# Side-chain changes in a minibinder against a Dyadobacter lipocalin-like protein

The target was a lipocalin-like domain-containing protein from Dyadobacter.

Target sequence: MKITHYATRSLYAMLLAMALIVAACKDDKEPDAEPLDNNPIVGTWQLTAITPEPGAPPIGNIEQIKAVVPCIFEMKLTFNANNTIATADCPVAVTAIGTLVPVGTNAKWKVNGDKLTLTEGSNSEEFKITQTQTDLTVVVNTNTDTTKPPVNALLIFKRV

Starting minibinder sequence: SKDEEIIEGILDILEEMMKYMKKPEDFILIREAVDAMIEKFGPQYERMIYRRILLTLFNLPQNQ

Predicted complex (target, then binder):
Amino acid sequence: MKITHYATRSLYAMLLAMALIVAACKDDKEPDAEPLDNNPIVGTWQLTAITPEPGAPPIGNIEQIKAVVPCIFEMKLTFNANNTIATADCPVAVTAIGTLVPVGTNAKWKVNGDKLTLTEGSNSEEFKITQTQTDLTVVVNTNTDTTKPPVNALLIFKRV
Amino acid sequence: SKDEEIIEGILDILEEMMKYMKKPEDFILIREAVDAMIEKFGPQYERMIYRRILLTLFNLPQNQ
């Protein structure tokens, strides 16, 4: 007898619980925009150095690069929580660095562990990164000859 | 376009010159040439020019 009464009330409770779960998902999950990403890379970063990866040949041309693009170390990247990228200060550097890592305003970012994936349209490329609260390092291949081993450099950014 | 062909020809010359340039201060001539090209042909070519110049700079032979 007791079980029959509780069975009816339990059924209503389960139906109410399922309705609340459905309503919560429907009300709380608006897909109008990409979910916010709380990865520590979010924020604004200034390019401060370009150095060879340990074990890679020296980049002997950094002072030559600075002679051609004097503002190169003023360049800033902003990784937005909606996975978009903004760029500032030294558009020439943004364009030039974009040949190594596609950080243009149409790029989308994702970070999984020590890998940064940058996607622009259907093109996707993955980069090894390291980061702290104040430092971001991106490993890039400076070798344009795809038939040869990569020659890696580190793009070194500081949070601003 | 005709302007793109001229710019590419100039960039080919600059790339060859850069192979024989060593001192950083000599590369100011490259910056001046780039500035002159952008002034003459227009800012719409800036990406094309700097893409070629930076890739050349990263791939220059080194004394190692």

All structures and binding effects described here were predicted by computation, and none was measured.

## Round 1: Y50V, L57Y and Q62N

Carrying Y50V, L57Y and Q62N, the binder was predicted to attach far less firmly than the starting design, which remained the reference. Binder Tyr50 had rested on target Val69 and Val92, binder Leu57 on target Ile65 and Val68, and binder Gln62 had hydrogen-bonded to the backbone of target Gly60. The variant could not be placed reliably. Shrinking one hydrophobic contact while enlarging another may have spoiled the fit.

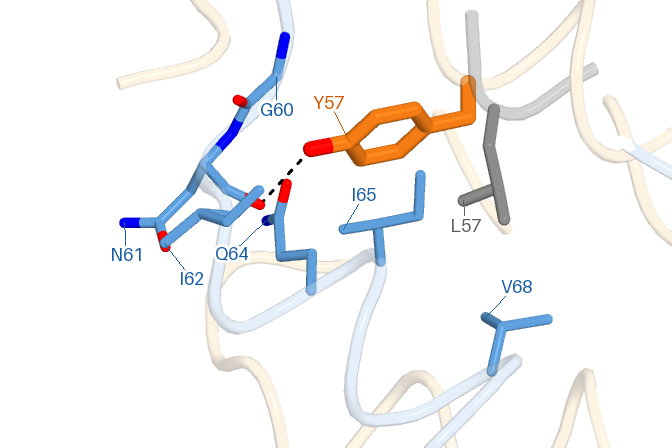
L57Y near target Asn61, Ile65 and Val68, with the old side chain gray, the new one orange and target residues blue. These views use one predicted model apiece and draw its polar contacts as dashes; the text goes by what most predictions agree on, which may be fewer bonds.

## Round 2: F58L

Taken alone, F58L gave a variant expected to bind more tightly than the reference. Binder Phe58, in helix 3, had contacted target Ile50, Ile65, Leu100 and Thr142, whereas leucine kept only Ile50. The lost contacts did not explain the gain, although the rigid ring may have fitted awkwardly. This variant became the reference.

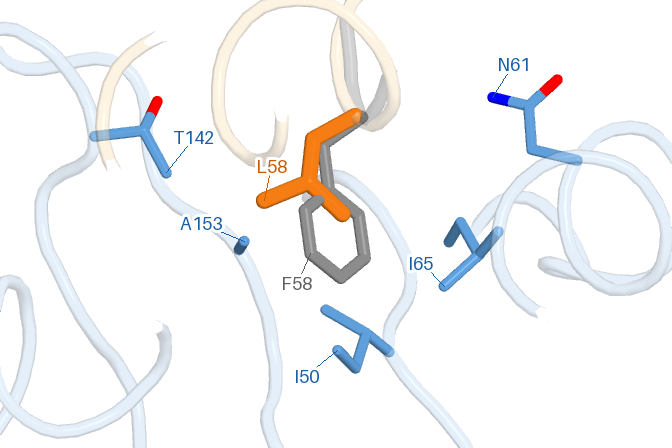
F58L near target Ile50, Ile65 and Thr142, with the old binder laid onto the new pose.

## Round 3: F27L, I28P and R51K

F27L, I28P and R51K were evaluated next, and the result was a far looser predicted binder than the reference. Binder residue 27 exchanged target Val68 for Glu63, and residue 28 lost its light touch on target Ala67. Binder Lys51 still met target Thr99 but lacked arginine's hydrogen bond to its backbone. Proline, having no amide hydrogen, may also have distorted helix 2.

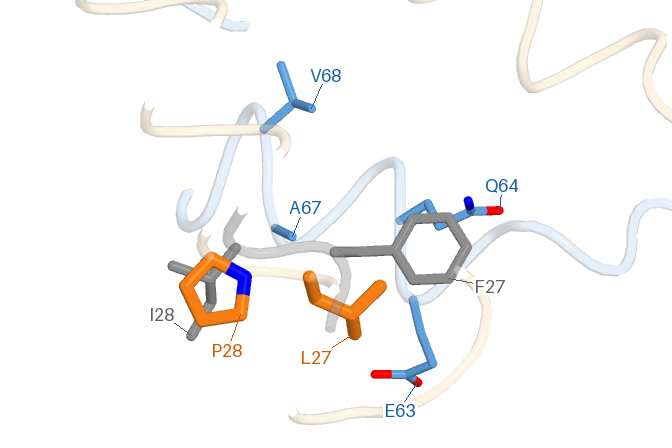
F27L and I28P beside target Glu63, Gln64, Ala67 and Val68.

## Round 4: E46K and L58V

With E46K and L58V, the binder was predicted to attach more firmly, and both changes were carried forward. Binder Val58 kept target Ile50 and added Thr51 and Pro52, while the backbone of binder Leu60 gained a hydrogen bond to target Asn61. Binder Lys46 only grazed target Thr95, although its reversed charge may have mattered. Neither change could be credited alone.

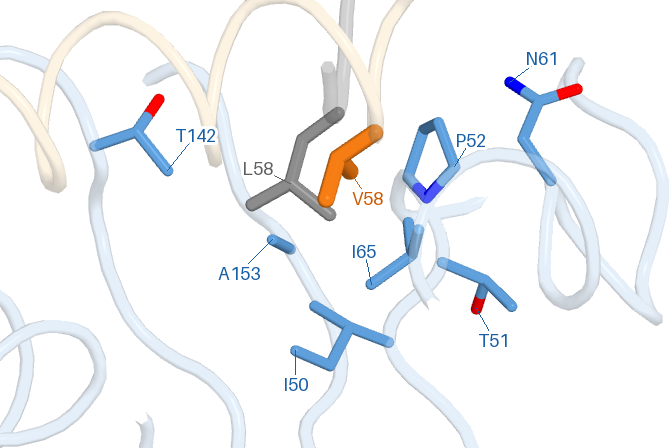
L58V beside target Ile50, Thr51 and Pro52.

## Round 5: R47L, I53M and Q62F

The R47L, I53M and Q62F variant was expected to bind much less tightly than the reference, and no dependable complex emerged. Binder Arg47 had hydrogen-bonded to the backbone of target Gly98, which a leucine side chain cannot do. Binder Ile53 and Gln62 had only brushed the target, so their contacts explained little.

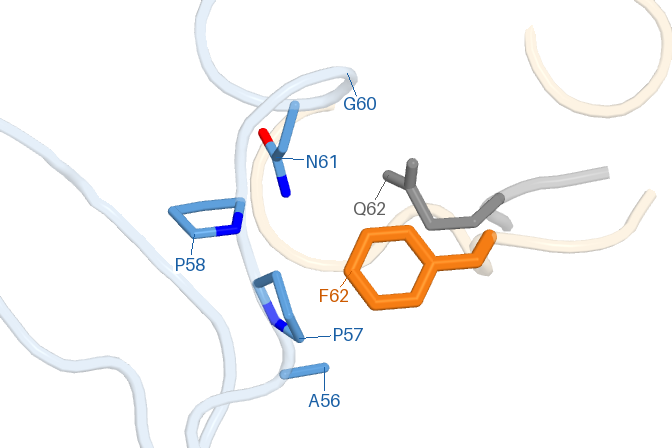
Q62F near target Pro58, Gly60 and Asn61.

## Round 6: P24V and R47Q

Evaluating P24V and R47Q gave about as tight a predicted binder as the reference, which was retained. Binder Val24 kept proline's contact with target Glu63. Binder Gln47 stayed against target Thr99 but lost the bond to Gly98, while binder Arg31 gained one to the backbone of target Ala67. The Gly98 bond therefore appeared dispensable.

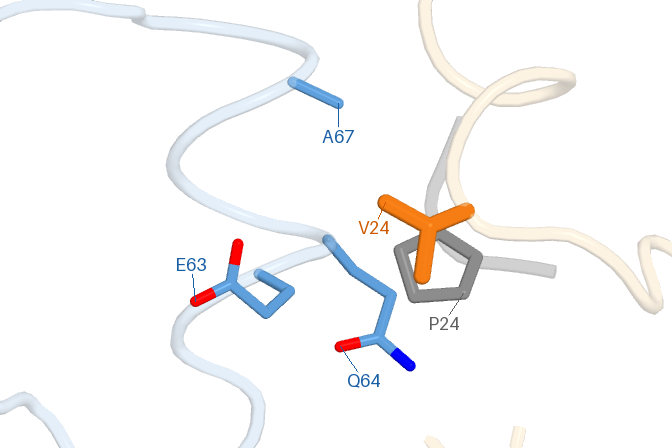
P24V beside target Glu63, Gln64 and Ala67.

## Round 7: Y50D and R51Q

Carrying Y50D and R51Q, the binder was predicted to hold far less firmly than the reference, and its placement was uncertain. Binder Tyr50 had covered target Val69, Val92 and Ala96, a nonpolar patch where burying aspartate would probably be costly. Binder Arg51 had bonded to the backbones of target Thr99 and Thr142, perhaps beyond glutamine's reach.

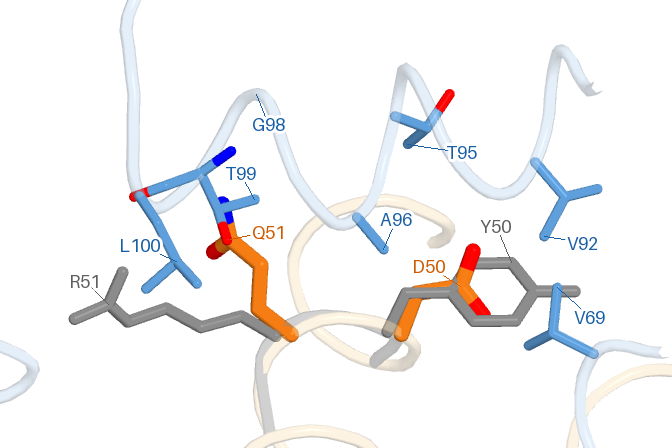
Y50D and R51Q laid onto the earlier pose, near target Val69, Val92 and Thr99.

## Round 8: R51T, V58K and L60M

The R51T, V58K and L60M variant was expected to bind far less tightly than the reference, and yielded no trustworthy arrangement. Threonine was probably too short to preserve the hydrogen bonds of binder Arg51, and lysine brought charge to a position facing target Ile50 and Pro52. Binder Leu60 had bonded through its backbone, which methionine could in principle also do.

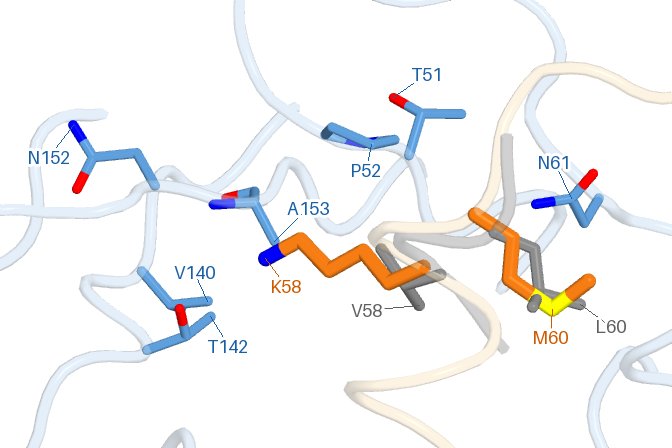
V58K and L60M laid onto the earlier pose, near target Thr51, Pro52 and Asn61.

## Round 9: R31M and N59M

When R31M and N59M were evaluated, the result was a much looser computed binder than the reference, without a well-defined position. Binder Arg31 had lain against target Val68 and Pro70, while binder Asn59 had skimmed target Pro52. Both had hydrogen-bonded to the target backbone in the starting design, so losing their polar groups may have mattered.

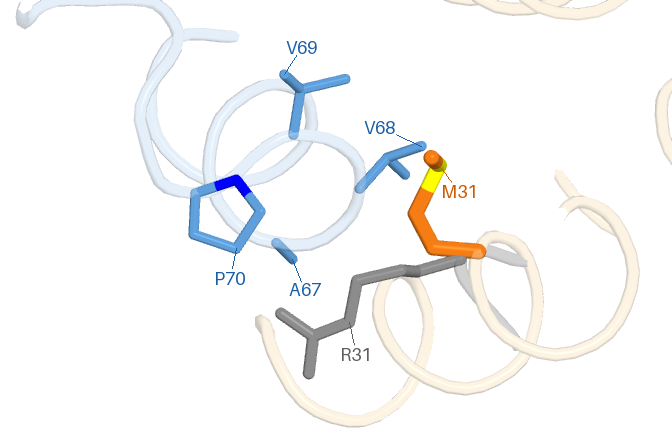
R31M laid onto the earlier pose, near target Ala67, Val68 and Pro70.

## Round 10: R31D, R47S and L55D

With R31D, R47S and L55D, the binder was predicted to attach far less firmly than the reference, and its contacts could not be assigned. Aspartates replaced binder Arg31, beside target Val68 and Pro70, and binder Leu55, against target Thr142. Short, strongly hydrated carboxylates probably suited neither site, and serine lacked the reach of binder Arg47 toward target Thr99.

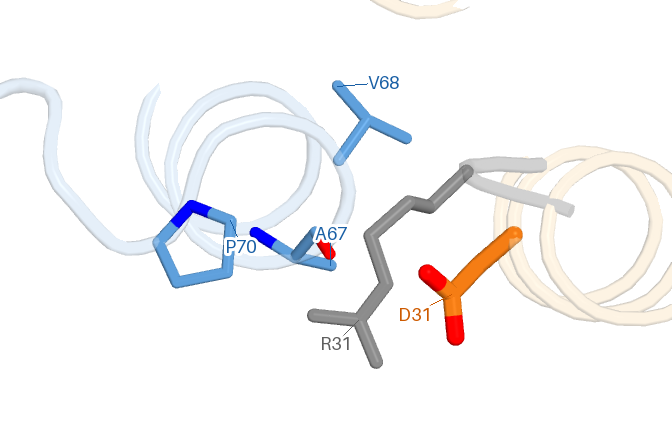
R31D beside target Ala67, Val68 and Pro70.

## Round 11: I7V, G9K and V58L

The I7V, G9K and V58L variant was expected to bind about as tightly as the reference, and was not kept. Binder positions 7 and 9, in helix 1, made no lasting target contact before or after. Binder Leu58 retained target Ile50 and traded Thr51 and Pro52 for Ile59, suggesting that either aliphatic side chain could serve.

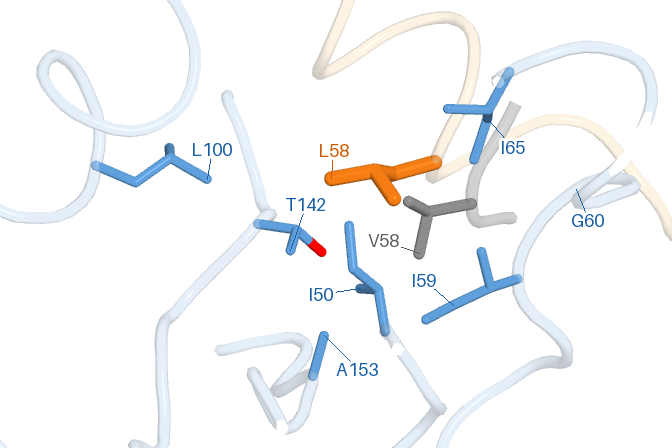
V58L near target Ile50, Ile59 and Gly60.

## Round 12: L54F

L54F was evaluated by itself and gave a looser predicted binder than the reference. Binder Phe54 kept target Ile50 and Ala96 and added Ile97 and Leu100, but binder Leu60 lost its backbone bond to target Asn61. Although other hydrogen bonds formed, the larger ring may have shifted helix 3 unfavorably. A broader contact was not necessarily a better fit.

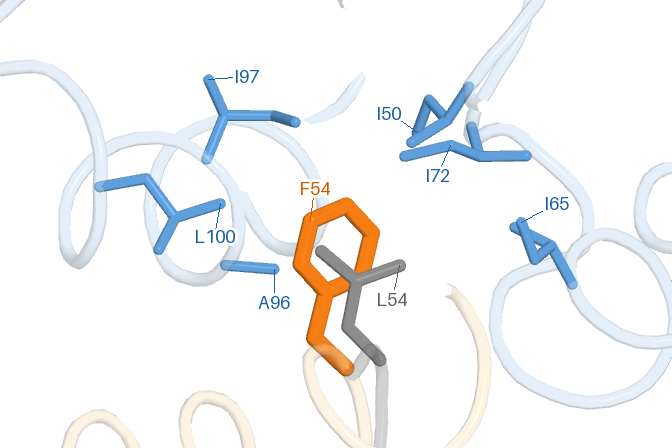
L54F among target Ile50, Ala96, Ile97 and Leu100.

## Round 13: L57D, N59I and Q62H

Carrying L57D, N59I and Q62H, the binder was predicted to attach much less firmly than the reference, with no reliable binding geometry. Binder Leu57 had nestled against target Gln64, Ile65 and Val68, whereas binder Asn59 and Gln62 had made only marginal contact. Charge against this largely hydrophobic helix face was the likeliest cause, though it was not isolated.

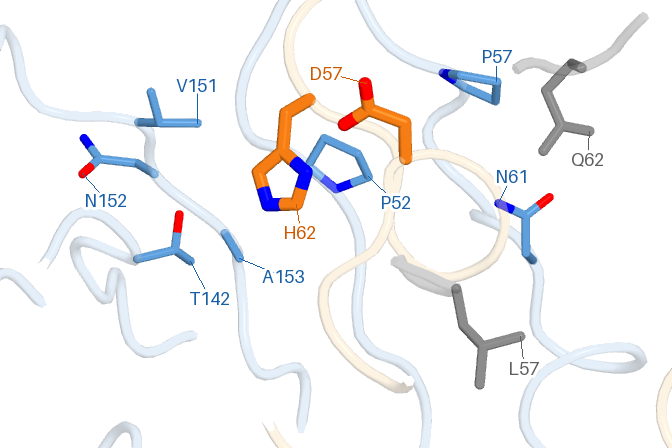
Q62H and L57D laid onto the earlier pose, with target Pro52, Asn61 and Thr142.

## Round 14: R51M, L57Q and V58M

The R51M, L57Q and V58M variant was expected to bind far less tightly than the reference, and could not be seated convincingly. Methionine could not reproduce the side-chain hydrogen bonds of binder Arg51, and glutamine made binder position 57 polar opposite target Ile65 and Val68. Either could have contributed, as could the longer binder Met58 near target Ile50.

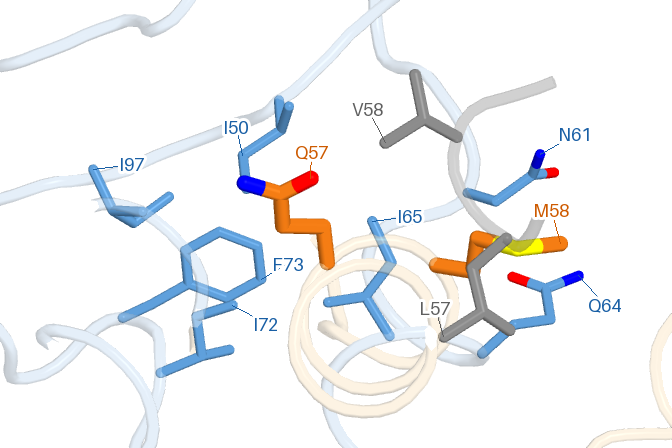
L57Q and V58M laid onto the earlier pose, near target Ile50, Gln64 and Ile65.

## Round 15: V34T, Y50W and V58L

Evaluating V34T, Y50W and V58L gave a tighter predicted binder, which became the reference. Binder Trp50 kept target Val69, Val92 and Ala96 and extended to Val68 and Thr95. Binder Leu58 met target Ile50 and formed a backbone-to-backbone hydrogen bond with target Gly60, while binder position 34 stayed out of steady contact. Since the earlier variant containing V58L had been neutral, the broad indole ring was a plausible but unproven source of the gain.

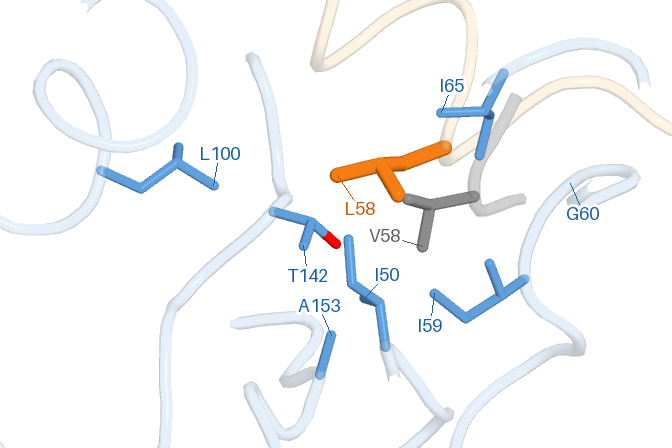
V58L beside target Ile50, Gly60 and Ile65.

## Round 16: K46Q, W50M and Q62S

With K46Q, W50M and Q62S, the binder was predicted to attach less firmly than the reference. Binder Gln46 preserved the contact with target Thr95, and binder Ser62, like glutamine, only skirted the target loop around Gly60. Binder Met50 kept just target Val92 and Ala96, so reduced coverage of the nonpolar patch probably contributed.

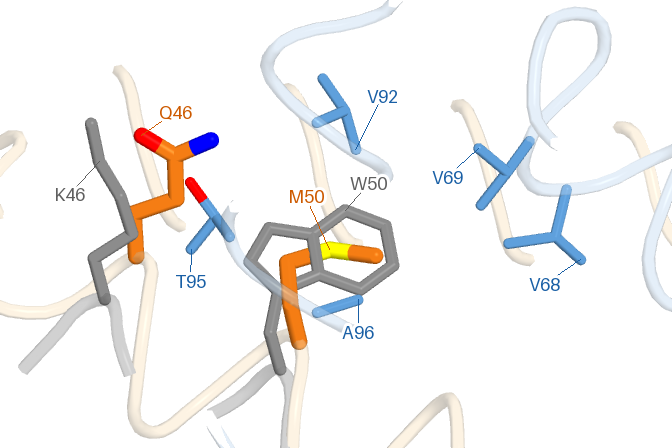
W50M and K46Q near target Val68, Val69, Val92, Thr95 and Ala96.

## The design with V34T, E46K, Y50W and F58L

The round 15 variant was the best overall, and was predicted to bind far more tightly than the start, through a confidently modelled interface.

Final sequence: SKDEEIIEGILDILEEMMKYMKKPEDFILIREATDAMIEKFGPQYKRMIWRRILLTLLNLPQNQ

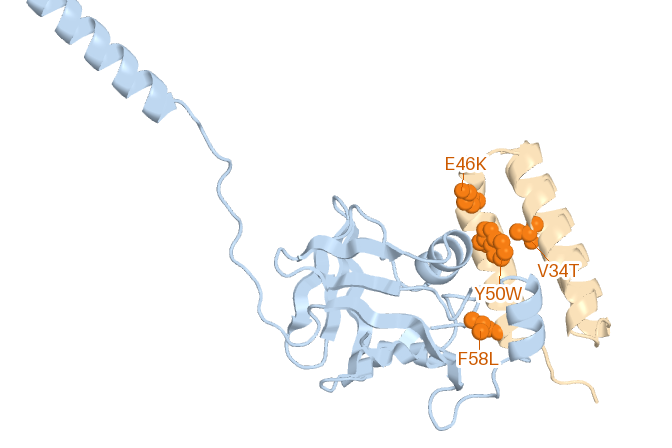
The final complex, with the target pale blue, the binder pale orange and side chains that differ from the start as orange spheres.

The predictions favored a hydrophobic face on binder helix 3. This meant a large aromatic at position 50 over target Val69, Val92 and Ala96, leucines at binder positions 54, 55 and 57, and leucine or valine at 58 against target Ile50. From helix 2, binder Phe27 and Ile30 helped cover target Val68.

Around this face, the favored designs kept binder Arg31, Arg51 and Asn59, all able to hydrogen-bond to the target backbone, and carried Lys46 beside target Thr95. Binder positions 24 and 47 tolerated valine and glutamine, respectively. The predictions argued directly against phenylalanine at binder positions 54 and 58. On the less certain evidence of combined changes, they also disfavored charged or polar residues on the hydrophobic face, a smaller side chain at 50, proline at 28, and replacement of Arg31 or Arg51.